Client: The target is a DUF6438 domain-containing protein from Halanaerobium saccharolyticum.

Target sequence: MFKKISLERTACYGHCPIYKLDIFADGKVNYFGELFVRIEGFKSWQLSAESIEKLNEVIYKYDYFNIKEQMVTMMSSDSPSCITEIKMDDGRERKIKNDYGCNQWPLKLKAFENRIDKIVNSEQYVNEDE

Starting minibinder: QLKGAKLKNYKWGDNNLYLEIEQNGKISTLDISLSKDKSEASAKLNGVEITSPKVLRHFRIQMKMPPPNASKEQKRSGAKAILKILKKQ

The predicted pose of the binder on its target:
């Protein structure tokens, strides 16, 4: 069971959304939108028990604590990073900076990161769609 | 209001950025400078100081991404992102 999930998306060259999520075991979500998001500033909301369970399921399904680095063969300075930090109630902690400009991490990590956004519905504050 | 403004020209320096912005046939200039340690930004729009702490913080964030090997397209995208910060004001 997770105690805390943090997800942060950083700047790129261009207009990438810059924001952070803190997600707690009780389902509290704290959002901060910095730049290139629909809603700047702080928002908070409560996840359903079903969404909390889905977050624990994807941590297991994607095997977050055992994801291994790959040999870096590509590097770019124009891409954002997604930074995740997960603390479990059993004492495991892991922090991963996934630089989207290189191939240090497997694609499943990016899929996991996107799954977090989907489960918590951060898109309601992040997406600048019409 | 800078709605509909277009980036006419730009020049990236080591710790500064210059933009020419066209709107309704008029040209505006934006000059942004970072401190040496990149902890502070200053900016002038048409020679007039921008004093908004939020705007200056956002300029600092976007200018901390140095483009040593950036293509022309990447450099233009970075300059457009700076213009978008102004457009949101």
């Amino acid at each position: 069971m997770f105690k805390k999930i943090s997800l942060e998306r950083t700047a790129c060259y261009g207009h990438c959304p810059i924001y952070k999520l803190d997600i707690f075991a009780d389902g509290k979500v704290n959002y901060f939108g910095e730049l290139f998001v629909r809603i700047e500033g702080f928002k908070s909301w409560q996840l359903s028990a079903e969404s909390i369970e889905k977050l624990n399921e994807v941590i297991y399904k994607y095997d977050y604590f055992n994801i291994k680095e790959q040999m870096v063969t590509m590097m770019s300075s124009d891409s954002p990073s997604c930074i995740t930090e997960i603390k479990m109630d059993d004492g495991r902690e892991r922090k991963i900076k996934n630089d989207y400009g290189c191939n240090q991490w497997p694609l499943k990590l990016k899929a996991f990161e996107n799954r977090i956004d989907k489960i918590v519905n951060s898109e309601q504050y992040v997406n600048e769609d019409e | 209001q800078l709605k509909g403004a277009k980036l006419k020209n730009y020049k990236w320096g080591d710790n500064n950025l210059y933009l020419e912005i066209e709107q309704n046939g008029k040209i505006s200039t934006l000059d942004i400078s970072l401190s040496k340690d990149k902890s502070e930004a200053s900016a002038k729009l048409n020679g007039v100081e921008i004093t908004s702490p939020k705007v200056l913080r956002h300029f600092r964030i976007q200018m901390k991404m140095p483009p040593p090997n950036a293509s022309k397209e990447q450099k233009r995208s970075g300059a457009k992102a700076i213009l978008k910060i102004l457009k949101k004001q």

Consultant: All structures and binding effects here are predictions, not measurements, and may be mistaken.

Client: What happens with Q62H/M65N/A81H, spread over the binder's two helices?

Consultant: It gives a large predicted loss. In the starting binder, Gln62 hydrogen-bonds to the target's Gly14 backbone and rests against its Leu35 and Phe36. Met65 meets target Ala11 and Tyr13, while Ala81 lies against target Gly14 and Phe36. The variant has no reliable bound structure, and no single swap can be blamed.

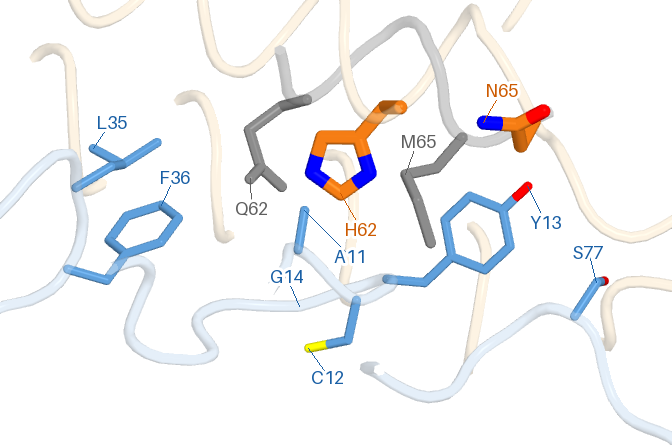
Q62H/M65N, with old side chains gray, new ones orange, and target Ala11, Cys12, Tyr13, Gly14, Leu35, Phe36 and Ser77 blue. These views use one predicted model apiece and draw its polar contacts as dashes; the description keeps to bonds found in a majority of the models.

Client: What about P66R, in the loop between the helices?

Consultant: The modelled interaction gets stronger, making this the running best. Pro66 only grazes target Tyr13, and Arg66 just brushes target Tyr13 and Ser77. Elsewhere, binder His58 trades its hydrogen bonds with target Glu34 for one to the Gly14 backbone and packing against Phe36. Binder Lys54 gains contact with target Leu35, while binder Ile61 leaves Glu34. Removing the rigid proline may let the first helix settle differently.

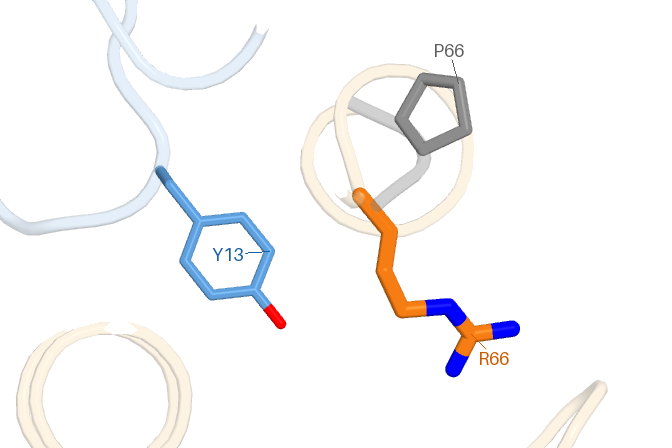
P66R beside target Tyr13.

Client: With Arg66 kept, how does K88M in the second helix fare?

Consultant: It is expected to reduce affinity sharply. Lys88 hydrogen-bonds to the target's Val37 backbone and forms a salt bridge with its Glu128. Methionine has similar reach but can make neither interaction, which probably explains the loss, although the variant's placement is uncertain.

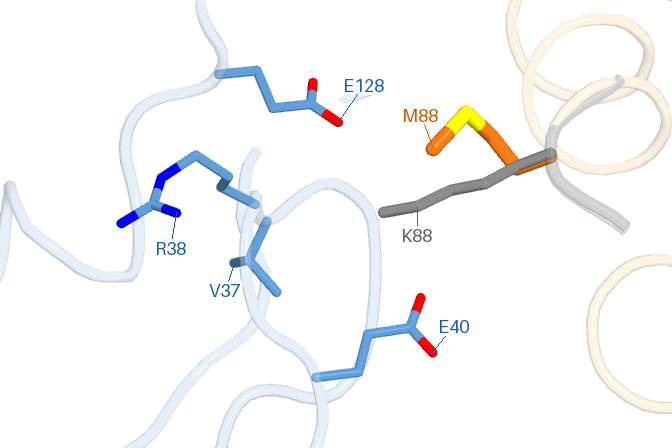
K88M with target Val37, Arg38, Glu40 and Glu128.

Client: And R66H/K75S/K84G, across the loop and second helix?

Consultant: The modelled interaction gets much weaker. His66 gains a hydrogen bond and packing with target Tyr13, which binder position 75 only skims either way. However, Lys84 lies against target His15 and Phe36 and pairs with Glu128, whereas glycine keeps only a faint touch on Phe36. Binder His58 also shifts back toward target Glu34. Losing Lys84 is a plausible cause, especially as glycine tends to destabilize helices, but that swap isn't isolated.

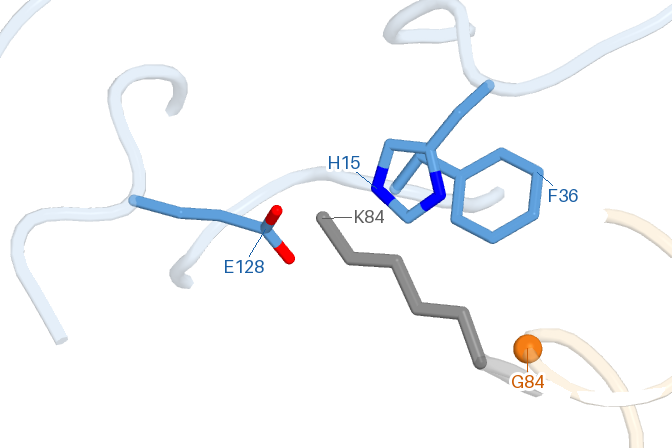
K84G with target His15, Phe36 and Glu128.

Client: What does A81W do on its own, in the second helix?

Consultant: The predicted loss is large. Ala81 fits its methyl group against target Gly14, His15 and Phe36. No dependable complex emerges with tryptophan, but I infer that the helix approaches the target too closely here to accommodate a double ring.

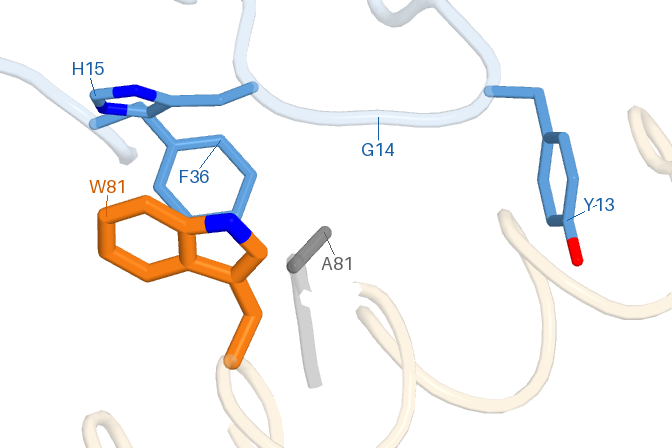
A81W near target Tyr13, Gly14, His15 and Phe36.

Client: How about R57E/M65K/A81N, involving both helices?

Consultant: Affinity is expected to fall steeply. Arg57 forms a salt bridge with target Glu34, so glutamate would bring like charges together. Met65 nestles among target Ala11, Cys12, Tyr13 and Asp78, where lysine's charge could be costly to bury, and asparagine enlarges the snug Ala81. Any of these could matter, and the new contacts can't be established.

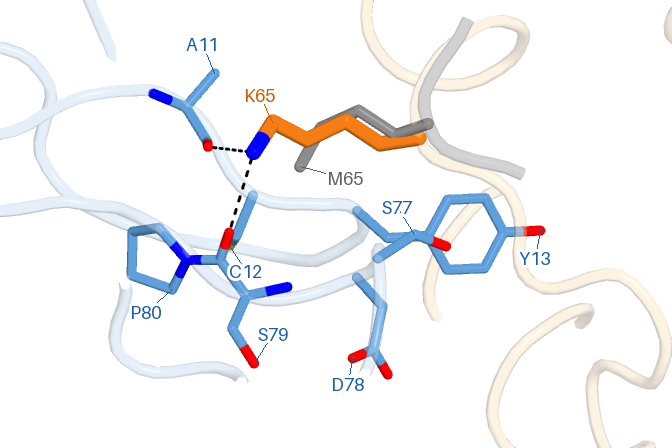
M65K with target Ala11 to Tyr13 and Ser77 to Pro80.

Client: What comes of R66E/S77A/A81Y, in the binder's loop and second helix?

Consultant: A large predicted loss, with no trustworthy binding geometry. Binder Arg66 has only light contacts, and the binder's own Ser77 merely grazes target Gly14. Tyrosine at 81 could crowd target Gly14, His15 and Phe36, as I suspect tryptophan does, though the other swaps may contribute.

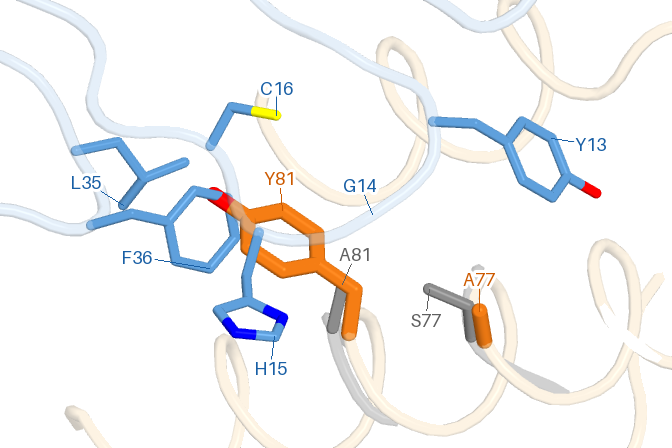
Binder swaps A81Y/S77A with target Tyr13 to Cys16, Leu35 and Phe36.

Client: What is the effect of K54F, in the first helix?

Consultant: It greatly weakens the modelled interaction. Lys54 does two jobs, leaning on target Leu35 and pairing with the charge of target Glu40. Phenylalanine could in principle suit the leucine but cannot form the salt bridge. That suggests the charge matters, though where the ring would sit is unresolved.

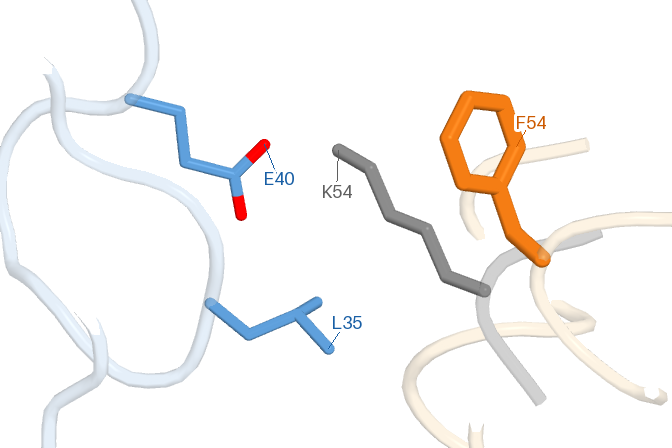
K54F beside target Leu35 and Glu40.

Client: And D14K/M65A/R66K, in two loops and the first helix?

Consultant: This variant is expected to reduce affinity greatly, and it can't be placed with confidence. Binder Asp14 has no lasting target contact, and lysine preserves the charge of Arg66. Alanine at 65 removes most of a side chain that meets target Ala11, Cys12, Tyr13 and Asp78. That lost packing is my main suspect, but the swaps can't be separated.

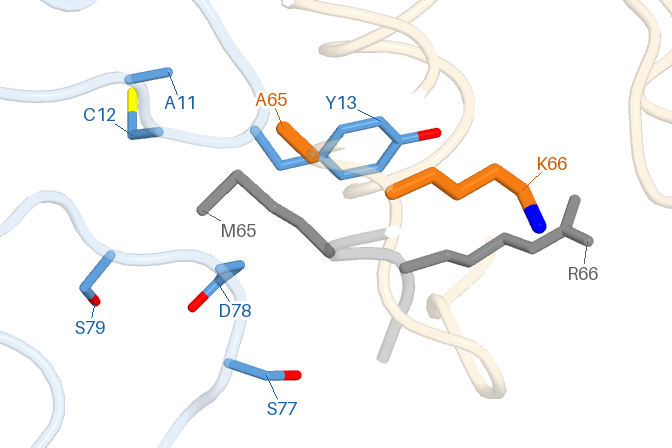
M65A/R66K with target Ala11 to Tyr13 and Ser77 to Ser79.

Client: How does K54G/G78A/A81K turn out, across the two helices?

Consultant: The modelled interaction is far weaker. Glycine at 54 gives up the side chain that reaches target Leu35 and Glu40. Binder Gly78, which skims target Tyr13, gains a methyl group, and Ala81 becomes long and charged. With no reliable structure, lost attraction and added crowding both remain possible.

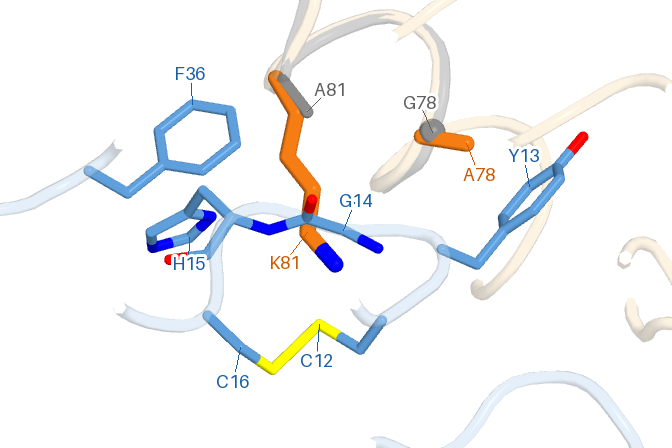
A81K/G78A with target Cys12 to Cys16 and Phe36.

Client: What about A81T alone?

Consultant: That is a large predicted loss too. Threonine is only modestly bigger than alanine, yet the binder no longer has a well-defined position. Its branched side chain may not fit against target Gly14, His15 and Phe36, and it also suits a helix less well. Together with A81W, this suggests very little spare room.

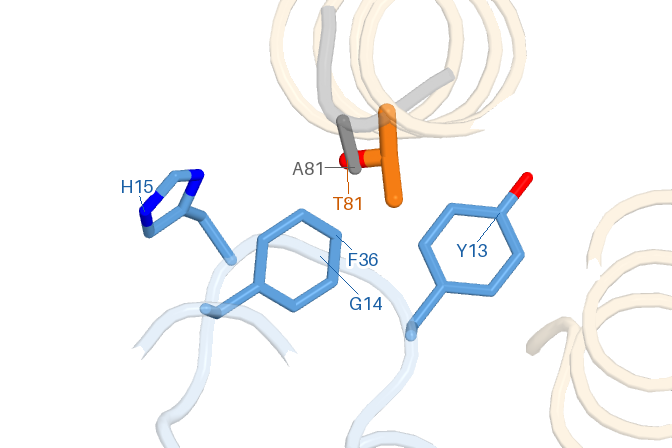
A81T near target Tyr13, Gly14, His15 and Phe36.

Client: What does Q62R do in the first helix?

Consultant: Predicted affinity drops sharply. In the running best, Gln62 rests against target Tyr13 and hydrogen-bonds to its backbone. Arginine's contacts are uncertain, but its longer, positively charged side chain may be poorly matched to a site so close to the target's main chain.

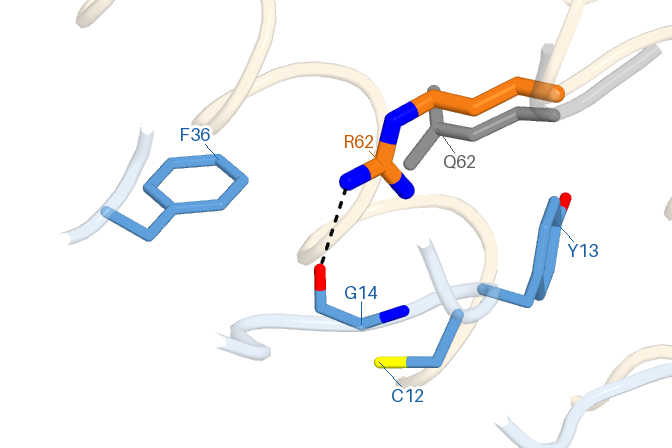
Q62R with target Cys12, Tyr13, Gly14 and Phe36.

Client: And Q62F at the same position?

Consultant: The modelled interaction again gets much weaker, with no convincing bound arrangement. Phenylalanine might seem a good neighbour for target Tyr13, but it adds bulk and cannot replace glutamine's hydrogen bond. Both swaps are consistent with a need for a polar side chain of about glutamine's size.

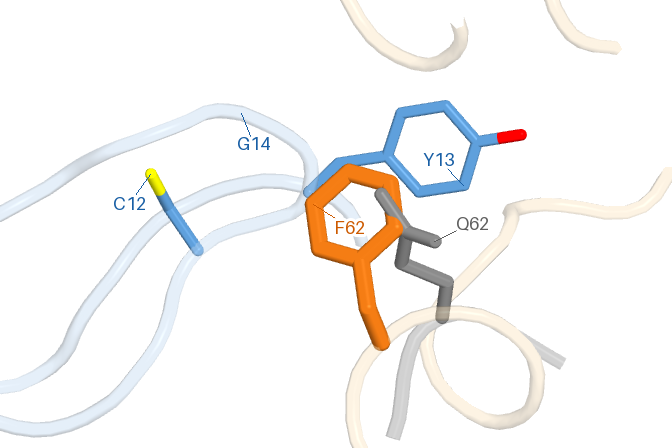
Q62F with target Cys12, Tyr13 and Gly14.

Client: How does Q74R fare, in the second helix?

Consultant: It is expected to enhance affinity, and it joins P66R in the running best. Gln74 hydrogen-bonds to target Asp78, whereas Arg74 forms a salt bridge there and lies against both Asp78 and Tyr13. Binder Met65 also shifts some packing from target Ala11 to target Ser77. The gain could come from the charge, the added packing or both.

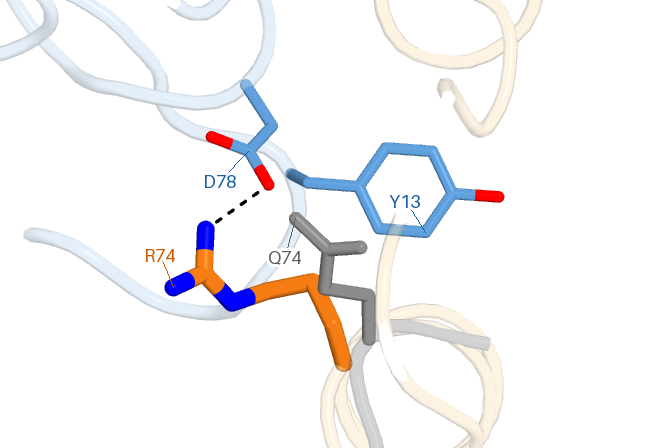
Q74R beside target Tyr13 and Asp78.

Client: What if that position changes again, with R74I?

Consultant: Predicted affinity is essentially unchanged, so Arg74 stays. Isoleucine loses the salt bridge but still sits against target Tyr13 and Asp78. The charge therefore seems dispensable here, and covering this patch may be what the two side chains have in common.

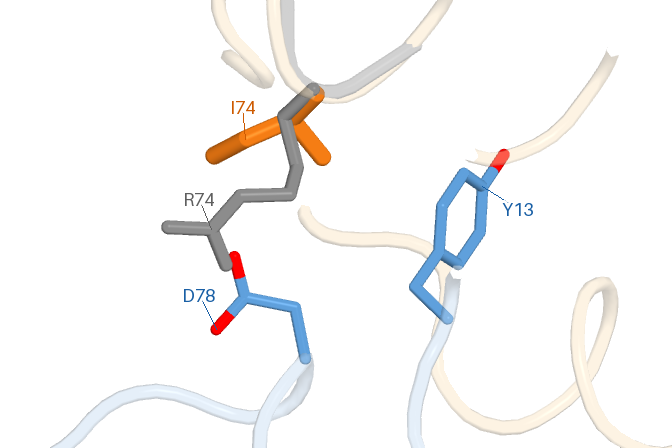
R74I beside target Tyr13 and Asp78.

Client: What about I85Y, further along that helix?

Consultant: It brings a large predicted loss. Ile85 makes hydrophobic contact with target Leu35 and Phe36. Tyrosine's longer ring and polar hydroxyl may not fit that patch, although the variant's structure is too uncertain to show a clash.

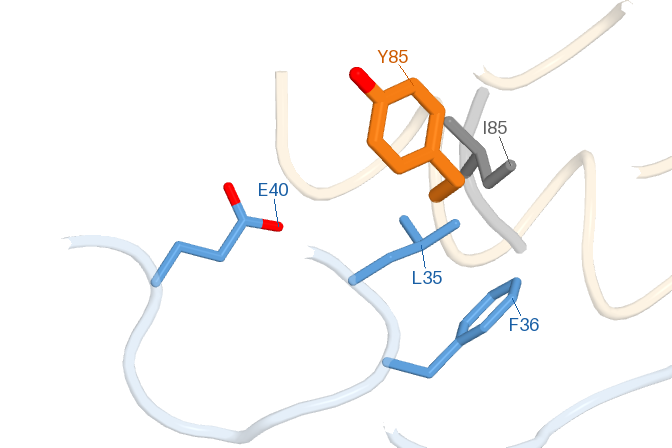
I85Y with target Leu35, Phe36 and Glu40.

Client: And H58S, in the first helix?

Consultant: The modelled interaction gets weaker. His58 hydrogen-bonds to the target's Gly14 backbone and covers Leu35 and Phe36, which serine hardly reaches. Binder Gln62 moves its hydrogen bond from target Tyr13 to Gly14, binder Trp12 leaves Tyr13, and binder Met65 loses its backbone hydrogen bond to target Ser77. The rearrangement apparently cannot make up for the missing ring.

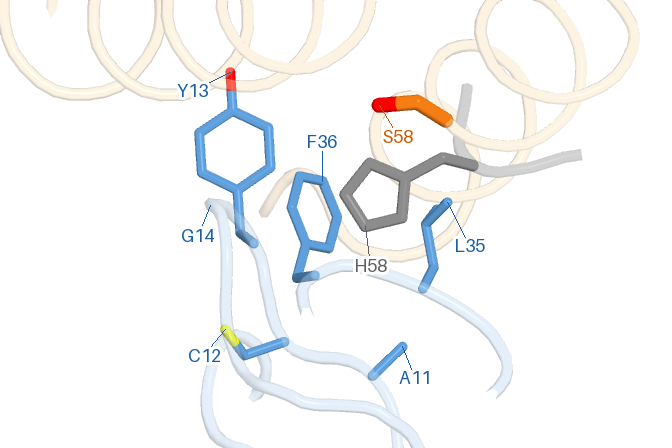
H58S with target Ala11 to Gly14, Leu35 and Phe36.

Client: What happens with W12S/Q62E/S77E, in the binder's first strand and both helices?

Consultant: There is a predicted gain, and all three swaps enter the running best. Ser12 gives up tryptophan's contact with target Tyr13. Glu62 stays against that tyrosine but hydrogen-bonds to the target's Gly14 backbone instead, while binder Glu77, like the serine before it, only brushes Gly14. Binder Arg66 and Pro67 now settle against target Tyr13 and Asp78, respectively. Binder Met65 exchanges packing on target Tyr13 for Ala11, and binder Lys54 leaves target Leu35. Glutamate keeps glutamine's size and is a good acceptor for a backbone NH, which may help, but no swap can take the credit alone.

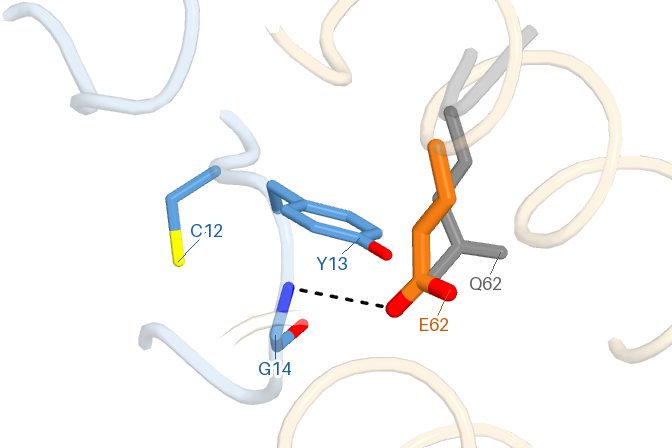
Q62E with target Cys12, Tyr13 and Gly14.

Client: What does N69D do, in the loop between the helices?

Consultant: The modelled interaction stays about the same, and the swap isn't kept. Neither asparagine nor aspartate makes a steady target contact there, which probably explains why the added charge matters so little.

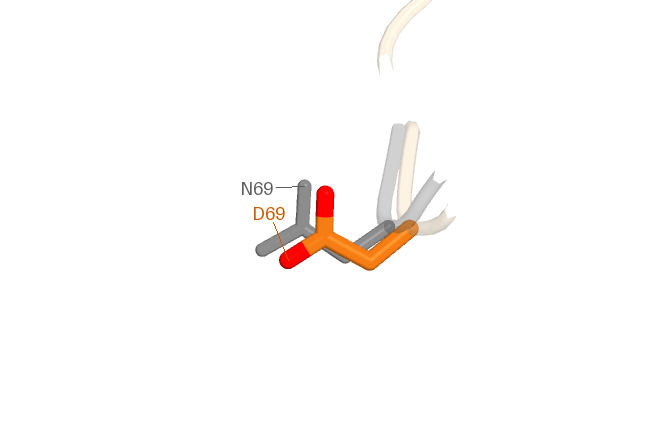
N69D on the binder, with no target residue near enough to draw.

Client: Which design comes out best overall?

Consultant: The one carrying W12S/Q62E/P66R/Q74R/S77E. It shows a large predicted gain over the start, and its interface is modelled with confidence.

Its sequence: QLKGAKLKNYKSGDNNLYLEIEQNGKISTLDISLSKDKSEASAKLNGVEITSPKVLRHFRIEMKMRPPNASKERKREGAKAILKILKKQ

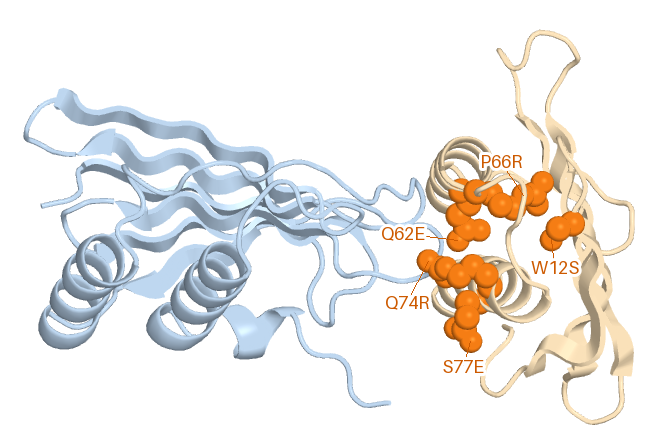
The whole final complex, with the target pale blue, the binder pale orange and side chains that differ from the start as orange spheres.

Client: So what does this target want from a binder?

Consultant: The predictions favor two helices fitted closely against the target's Ala11 to His15 loop and its Leu35 and Phe36. At the centre, they prefer a tiny Ala81, an aliphatic Ile85, and His58, whose ring both packs and hydrogen-bonds. Binder position 62 suits glutamate or glutamine, reaching the target backbone. Met65 supplies flexible packing, though it is only ever changed alongside other residues.

Around that centre, they favor positive binder side chains facing the target's glutamates: Lys54 with Glu40, Arg57 with Glu34, Lys84 with Glu128 and Glu130, and Lys88 with Glu128. Single swaps support Lys54 and Lys88, while the case for the other two is less direct. Binder position 74 can cover target Tyr13 and Asp78 with arginine or isoleucine, and arginine is preferred to proline at 66.

The predictions argue against enlarging Ala81, putting arginine or phenylalanine at 62, placing tyrosine at 85, shrinking His58, or trading Lys54 or Lys88 for a hydrophobic side chain.